Interviewer: This site mixes exposed aromatic rings and greasy patches with acidic loops and bare backbone. How can a binder cover the oily parts while satisfying the polar ones?

The target is a bacterial PTS ascorbate transporter subunit IIA: MKLRDSLAENNSIRLQAEANTWQEAVKIGVDLLVAADVVEPRYYQAILDGVEQFGPYFVIAPGLAMPHGRPEEGVKKTGFSLVTLKKPLEFNHEDNDPVDILITMAAVDANTHQEVGIMQIVNLFEDEANFDRLRATAAPVPRSSNRSVR

The starting minibinder is: SIANQIWSFIVSFFWFGMDKEDILRLKEIIKKYIKRNPDFEEFAKKQVKIIAKNKTYEEIYEAFKDKLEEVKDDKEMAEFLELLLKVLKKLISQ

A model of the two together, with the target as the first chain:
């Protein structure tokens, strides 16, 4: 499963979203997956519980969060959502804050998490131009760059 | 500090093989050994690169097993790798 195919099939993109807290930002991304029947609503609380126990474990690079839970916490199928924030937010990550891009991931098993999920996000991050294009895509206009985020 | 960046990357990659004890222990190890061992930060960053460049948990496991033999006389580096190998073994067996 390609990231861009999941986003298109699930209609799970929200650009220039408004949120005042990191919890609200995460909820936007999870709600897109709930609406697409990728996850059950309880997936959101499972992610928040993980942050309460461990801190912001899913802020994986400067400006980038990859919210994710475990398969038994309401995953129905593998899928992604993409949220970009109008205003970058603090996630209390000492090294990677503030965050303005959230790629929420649901994976049915460990190999899918590795091979389909996190590797695609890491490869996207290696090209800084991809992040710049995502941040520049602000309006409800035709997708004009990097088709992986439409 | 760089410690939290290394930690969140590894935890996100290995999430399905880490229980609560593993997640907290990894944080303790990274924070403590960056301060205590002057070579540890660069070593840990190199291991993050190995994780990011290998396609499967099996490939990462074999690379870290070989690395453990190279660094077995550095107690902090060895302990770090032993924890990651334990987690990888669980991931491979799923």
């Amino acid at each position: 499963m390609k990231l861009r195919d999941s986003l298109a099939e699930n209609n799970s993109i929200r650009l220039q979203a408004e949120a005042n807290t990191w919890q609200e930002a995460v909820k936007i991304g999870v709600d897109l997956l709930v609406a697409a029947d990728v996850v059950e609503p309880r997936y959101y609380q499972a992610i928040l519980d993980g942050v309460e126990q461990f801190g912001p474990y899913f802020v994986i690079a400067p400006g980038l969060a990859m919210p994710h839970g475990r398969p038994e916490e309401g995953v129905k199928k593998t899928g992604f959502s993409l949220v970009t924030l109008k205003k970058p937010l603090e996630f209390n990550h000492e090294d990677n804050d503030p965050v303005d891009i959230l790629i929420t991931m649901a994976a049915v098993d460990a190999n899918t998490h590795q091979e389909v999920g996190i590797m695609q996000i890491v490869n996207l991050f290696e090209d800084e131009a991809n992040f710049d294009r995502l941040r520049a895509t602000a309006a409800p206009v035709p997708r004009s760059s990097n088709r992986s985020v439409r | 500090s760089i410690a939290n960046q290394i930690w969140s990357f590894i935890v996100s990659f290995f999430w399905f093989g880490m229980d609560k004890e593993d997640i907290l222990r990894l944080k303790e190890i990274i924070k403590k050994y960056i301060k205590r061992n002057p070579d540890f930060e660069e070593f840990a960053k190199k291991q993050v690169k190995i994780i990011a460049k290998n396609k499967t948990y099996e490939e990462i496991y074999e690379a870290f097993k070989d690395k453990l033999e190279e660094v077995k006389d550095d107690k902090e580096m060895a302990e770090f790798l032993e924890l990651l190998l334990k987690v990888l073994k669980k991931l491979i067996s799923q």

Designer: Mainly through its first helix, which lies along the site. Every structure and binding effect here is predicted, not measured.

Interviewer: Binder Phe16 packs against target Arg70, Pro71, Asp109, Ala110 and His113. Is binding worse after F16L?

Designer: No, it is predicted to be about the same. Leucine keeps all but Asp109, so a ring seems unnecessary. The starting design stays.

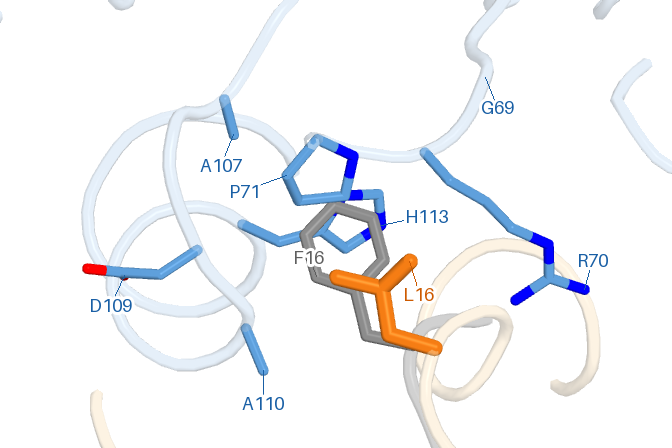
F16L near target Pro71 and His113, with the old side chain gray, the new orange and target residues blue. Each close-up shows one of several predicted models, with close polar atoms joined by dashes; the description keeps to bonds found in a majority of the models.

Interviewer: True or false: with F16K, in that same patch, the binder no longer binds as well.

Designer: True, predicted binding is far weaker, with no reliable placement. Lysine probably fails to replace the hydrophobic packing and brings positive charge near target Arg70.

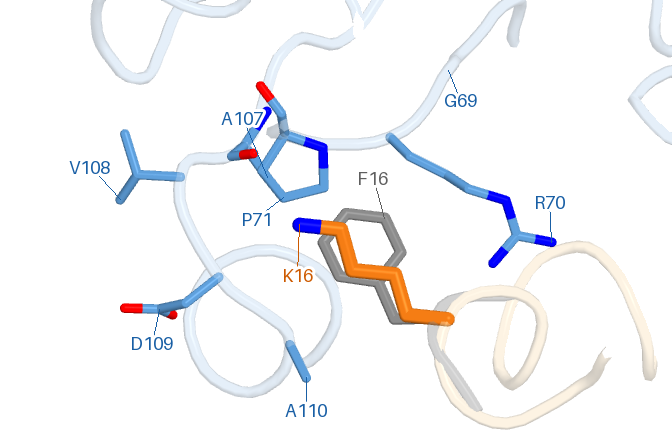
F16K, laid onto the earlier pose, near target Arg70 and Asp109.

Interviewer: Binder Ser12 hydrogen-bonds to target Tyr57's backbone and, through its own backbone, to His113. Tell me if S12F compromises binding.

Designer: Yes, severely, in the prediction. The ring reaches target Ile60, Met66 and His68, among others, but the Tyr57 bond goes, as does binder Gln5's hold on target Asp95 and Asn96. The bulk may displace the helix.

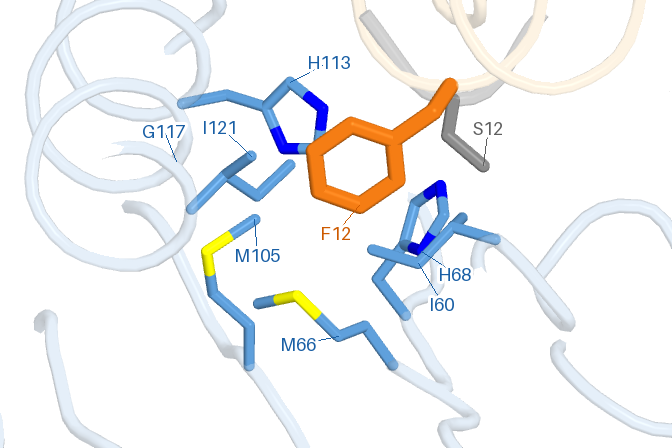
S12F among target Ile60, Met66 and His68.

Interviewer: Binder Trp7 rests on target Phe54 and Tyr57. Does W7Y make a worse binder?

Designer: Yes, it is modelled as worse. Tyrosine hydrogen-bonds to Phe54's backbone but gives up the aromatic packing, apparently a poor trade.

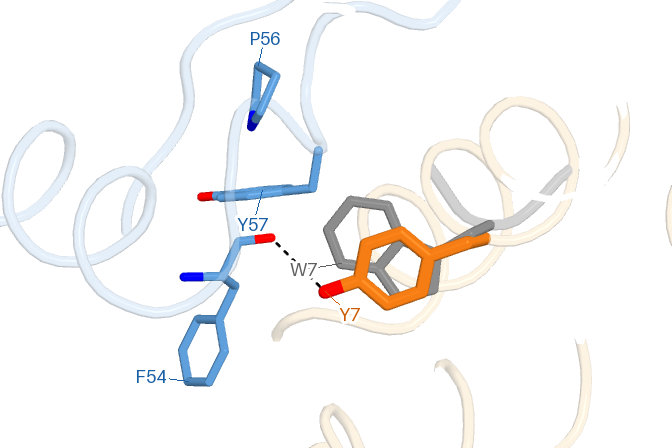
W7Y beside target Phe54 and Tyr57.

Interviewer: Back to binder Ser12, bonded to target Tyr57 and His113. True or false: S12D weakens binding.

Designer: True, it is expected to bind far less well, and its position becomes uncertain. Taken with phenylalanine, this suggests a spot that suits a small, neutral hydrogen-bond donor.

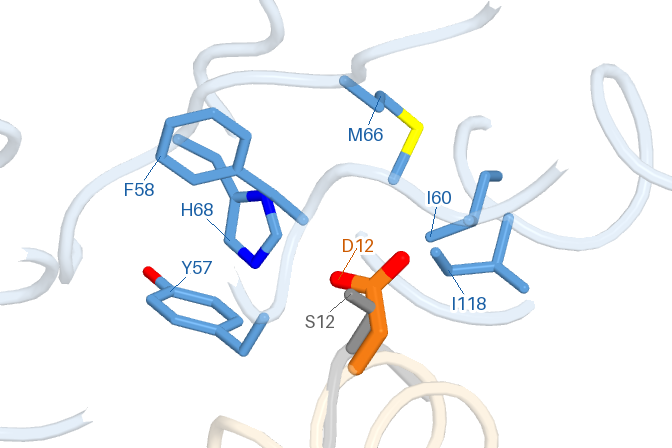
S12D near target Tyr57, Ile60 and His68.

Interviewer: Binder Asn4 hydrogen-bonds to target Glu94, and through its backbone to His93 and Asp95. Tell me whether N4D compromises binding.

Designer: It doesn't; it strengthens predicted binding and gives the best design so far. The backbone bonds persist, but aspartate loses the Glu94 bond and sits near like charges, so the contacts don't explain the gain.

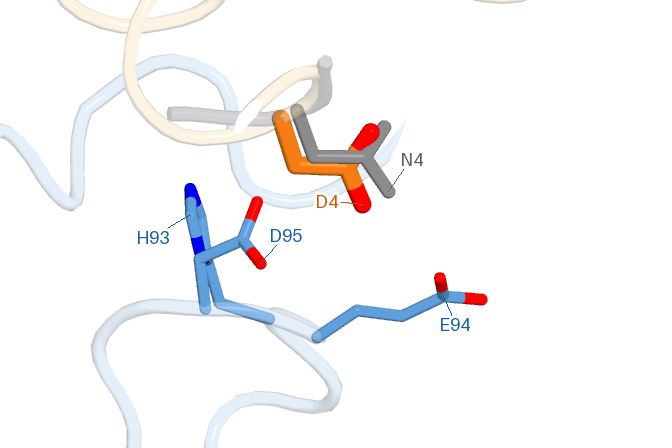
N4D beside target His93, Glu94 and Asp95.

Interviewer: Binder Lys20, in the second helix, touches target Phe54. Is K20A worse than the best design so far?

Designer: No, computed binding is better, and the change is kept. Alanine still touches Phe54, and binder Trp15 gains packing on target Gly69. A small nonpolar group may suit that ring better than a long, charged one.

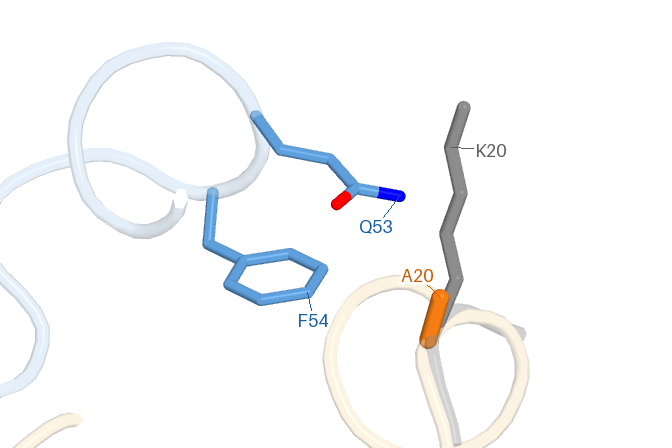
K20A near target Gln53 and Phe54.

Interviewer: Now S1P, A3P, F9K and L24M together. Binder Ser1 and Ala3 graze target Asp95, Phe9 packs on Val122, and Leu24 on Phe54. True or false: binding drops.

Designer: True, it is predicted to drop. The prolines still graze Asp95 and methionine keeps Phe54, while lysine shifts to target Ile60. Binder Trp15 loses its bond to target Gly69. Charge on a greasy patch may hurt, but no change is isolated.

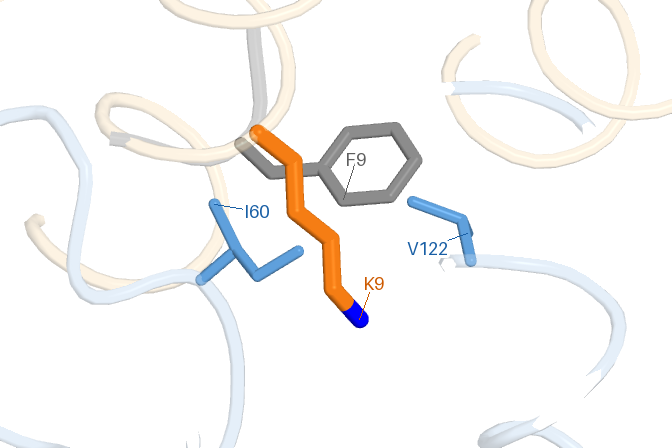
F9K near target Ile60 and Val122.

Interviewer: Binder Ala52 only brushes target Met119 and Val122. Tell me if A52K harms binding.

Designer: It doesn't; modelled binding improves, making this the best design so far. Lysine packs on Val122, probably because its long hydrocarbon stem reaches where alanine cannot.

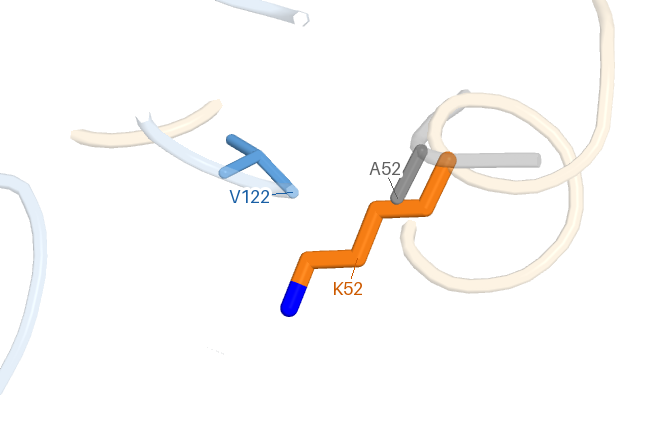
A52K beside target Val122.

Interviewer: Next come S8A, F13L, F16H and K55G. Binder Ser8 hydrogen-bonds to target Val59 and His93, Phe13 covers Gln114, Ile118 and Met119, Phe16 lies on the Pro71 patch, and Lys55's backbone bonds to Gln114. Is this design worse?

Designer: Yes, far worse by prediction. Leucine and glycine keep their contacts, but histidine covers less, alanine loses serine's bonds, and binder Asp4 lets go of the target's acidic loop. Losing the hydroxyl is a plausible cause, though it isn't tested alone.

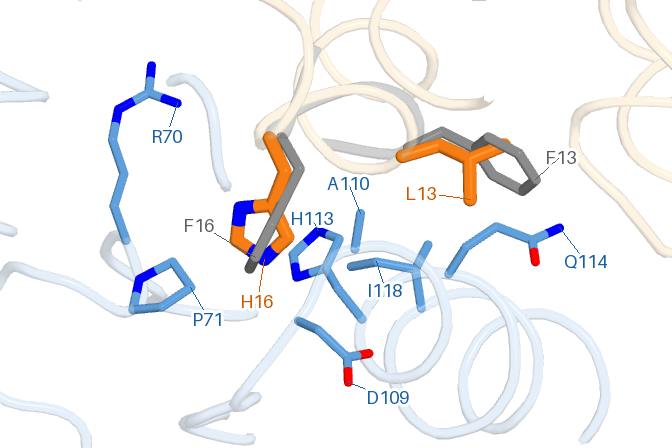
F16H and F13L near target Pro71, His113 and Ile118.

Interviewer: F16L returns, on the best design so far, where binder Phe16 touches target Pro71, Ala107, Asp109, Ala110 and His113. True or false: binding suffers.

Designer: False; it is expected to bind just as well. Leucine trades Ala107 for Arg70, again apparently supplying enough hydrophobic surface. The change isn't kept here.

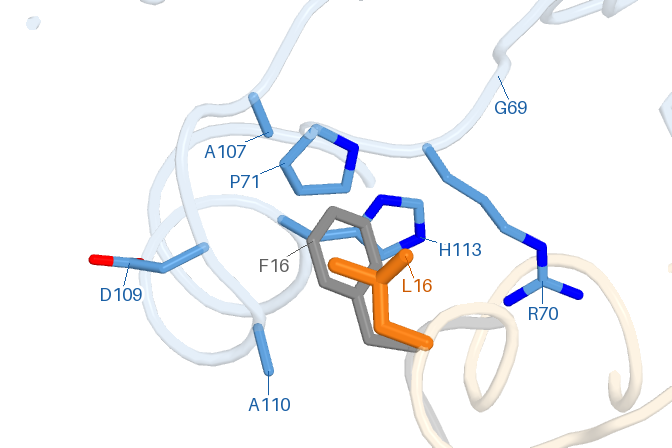
F16L near target Arg70, Pro71 and Ala107.

Interviewer: Binder Lys55 bonds to target Gln114 through its backbone. Tell me if K55S compromises binding.

Designer: No, predicted binding is intact, though the change isn't adopted. Serine makes the same bond, which presumably needs no particular side chain.

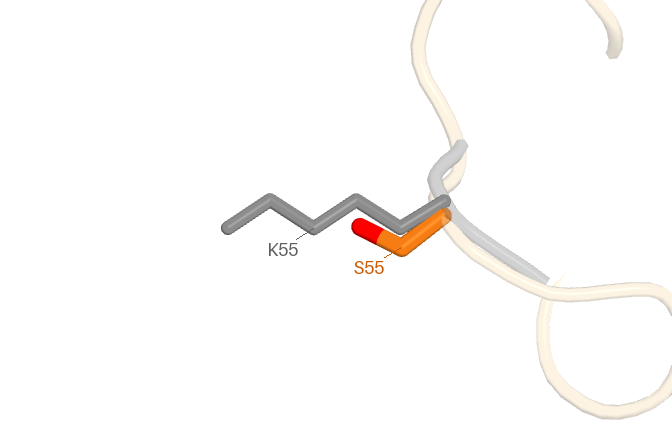
K55S, with no target residue close enough to draw.

Interviewer: Consider I2G, Q5E, F13T and F16L. Binder Ile2 grazes target Asp95, Gln5 bonds to Asp95 and Asn96, Phe13 covers the Ile118 patch, and Phe16 the Pro71 patch. Is the result a worse binder?

Designer: No, it is computed to bind better, and all four changes carry forward. Glycine still grazes Asp95, glutamate loses the Asn96 bond, threonine touches only Ile118, and leucine holds its patch. Binder Asn54 and Thr56 newly engage target Gln114 and Glu115. Perhaps smaller side chains let that loop settle closer, but no single change earns the credit.

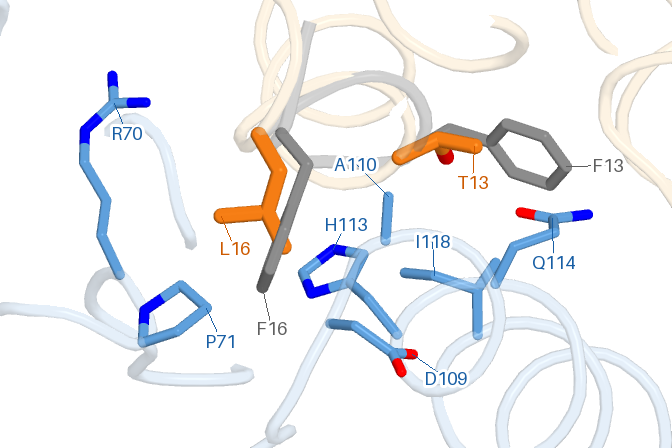
F16L and F13T near target Pro71, Gln114 and Ile118.

Interviewer: The binder's own Tyr57 packs on target Ala110 and Gln114. True or false: Y57K weakens binding.

Designer: True, modelled binding is weaker. Lysine hydrogen-bonds to target Asn111, but the ring's packing goes, along with the neighboring binder loop's bonds to Gln114. The ring probably braces that loop.

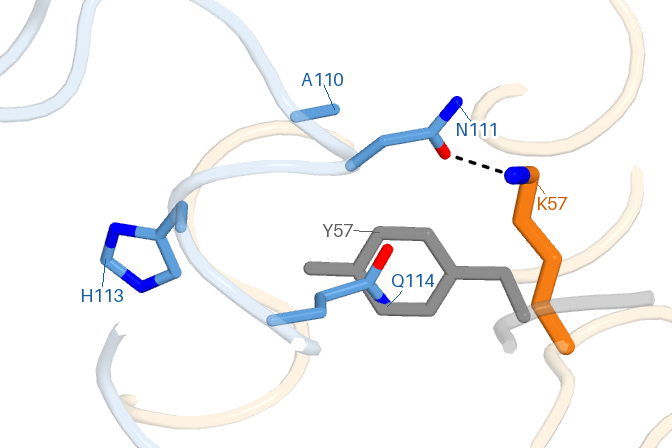
Y57K near target Ala110, Asn111 and Gln114.

Interviewer: Binder Ala3 now makes a backbone bond to target Asp95. Tell me if A3T compromises binding.

Designer: No, it holds about level in the prediction. Threonine only skims Asp95, while binder Asp4 gains contacts with target His93 and Glu94, perhaps compensating. Alanine stays.

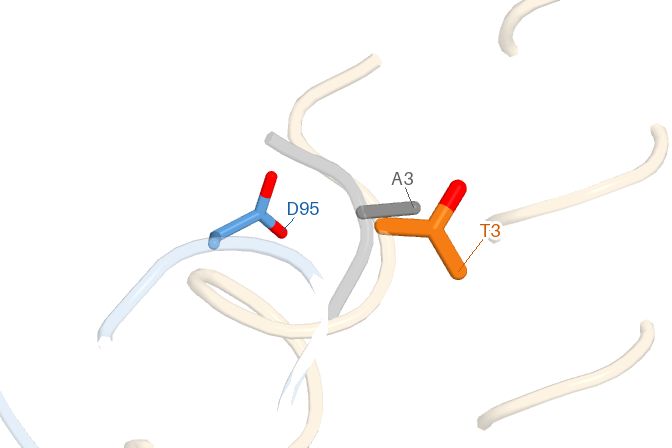
A3T beside target Asp95.

Interviewer: Binder Trp15 packs on target Phe54, Tyr57, His68 and Arg70, and hydrogen-bonds to Gly69 and Arg70. Is binding worse after W15F?

Designer: No, it is predicted to be about the same. Phenylalanine keeps the packing and the backbone bond to Arg70, suggesting that the ring matters more than the lost Gly69 bond. Tryptophan stays.

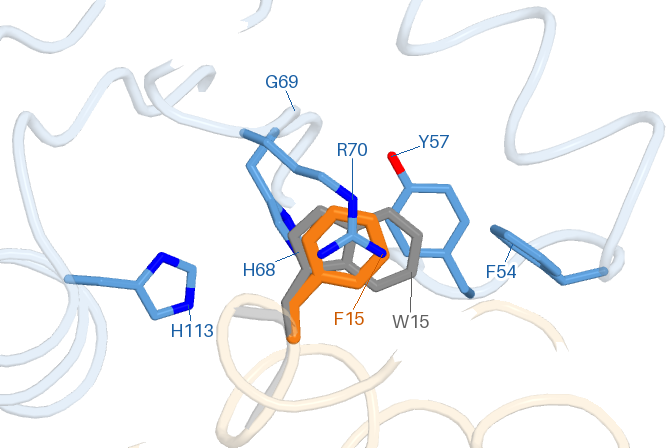
W15F among target Phe54, Tyr57, His68 and Arg70.

Interviewer: Which design is best overall?

Designer: The one carrying I2G, N4D, Q5E, F13T, F16L, K20A and A52K, predicted to bind far better than the start: SGADEIWSFIVSTFWLGMDAEDILRLKEIIKKYIKRNPDFEEFAKKQVKIIKKNKTYEEIYEAFKDKLEEVKDDKEMAEFLELLLKVLKKLISQ

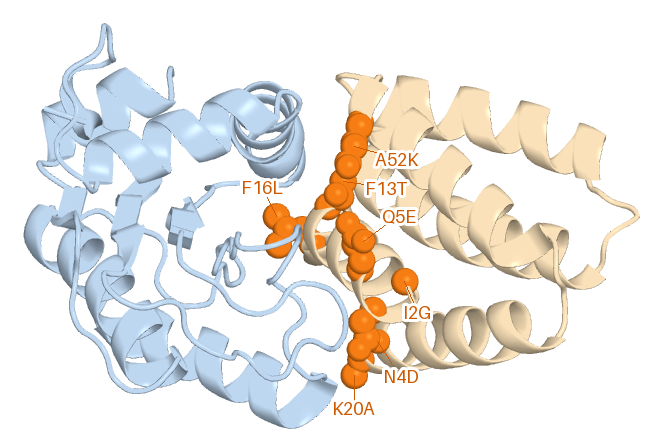
The final complex, with the target pale blue, the binder pale orange and changed side chains as orange spheres.

Interviewer: What does this target want from a binder?

Designer: The predictions favor aromatic cover for target Phe54 and Tyr57: tryptophan at binder position 7, and tryptophan or phenylalanine at 15, with alanine nearby at 20. Serines at binder positions 8 and 12 supply hydrogen bonds to the target's backbone, and leucine or phenylalanine at 16 covers target Pro71.

At the edges, they favor aspartate at binder position 4, whose backbone holds the acidic loop, lysine at 52 against target Val122, and tyrosine at 57 against target Ala110 and Gln114. They argue against bulk or negative charge at binder position 12, lysine at 16 or 57, and trading ring packing for a lone hydrogen bond.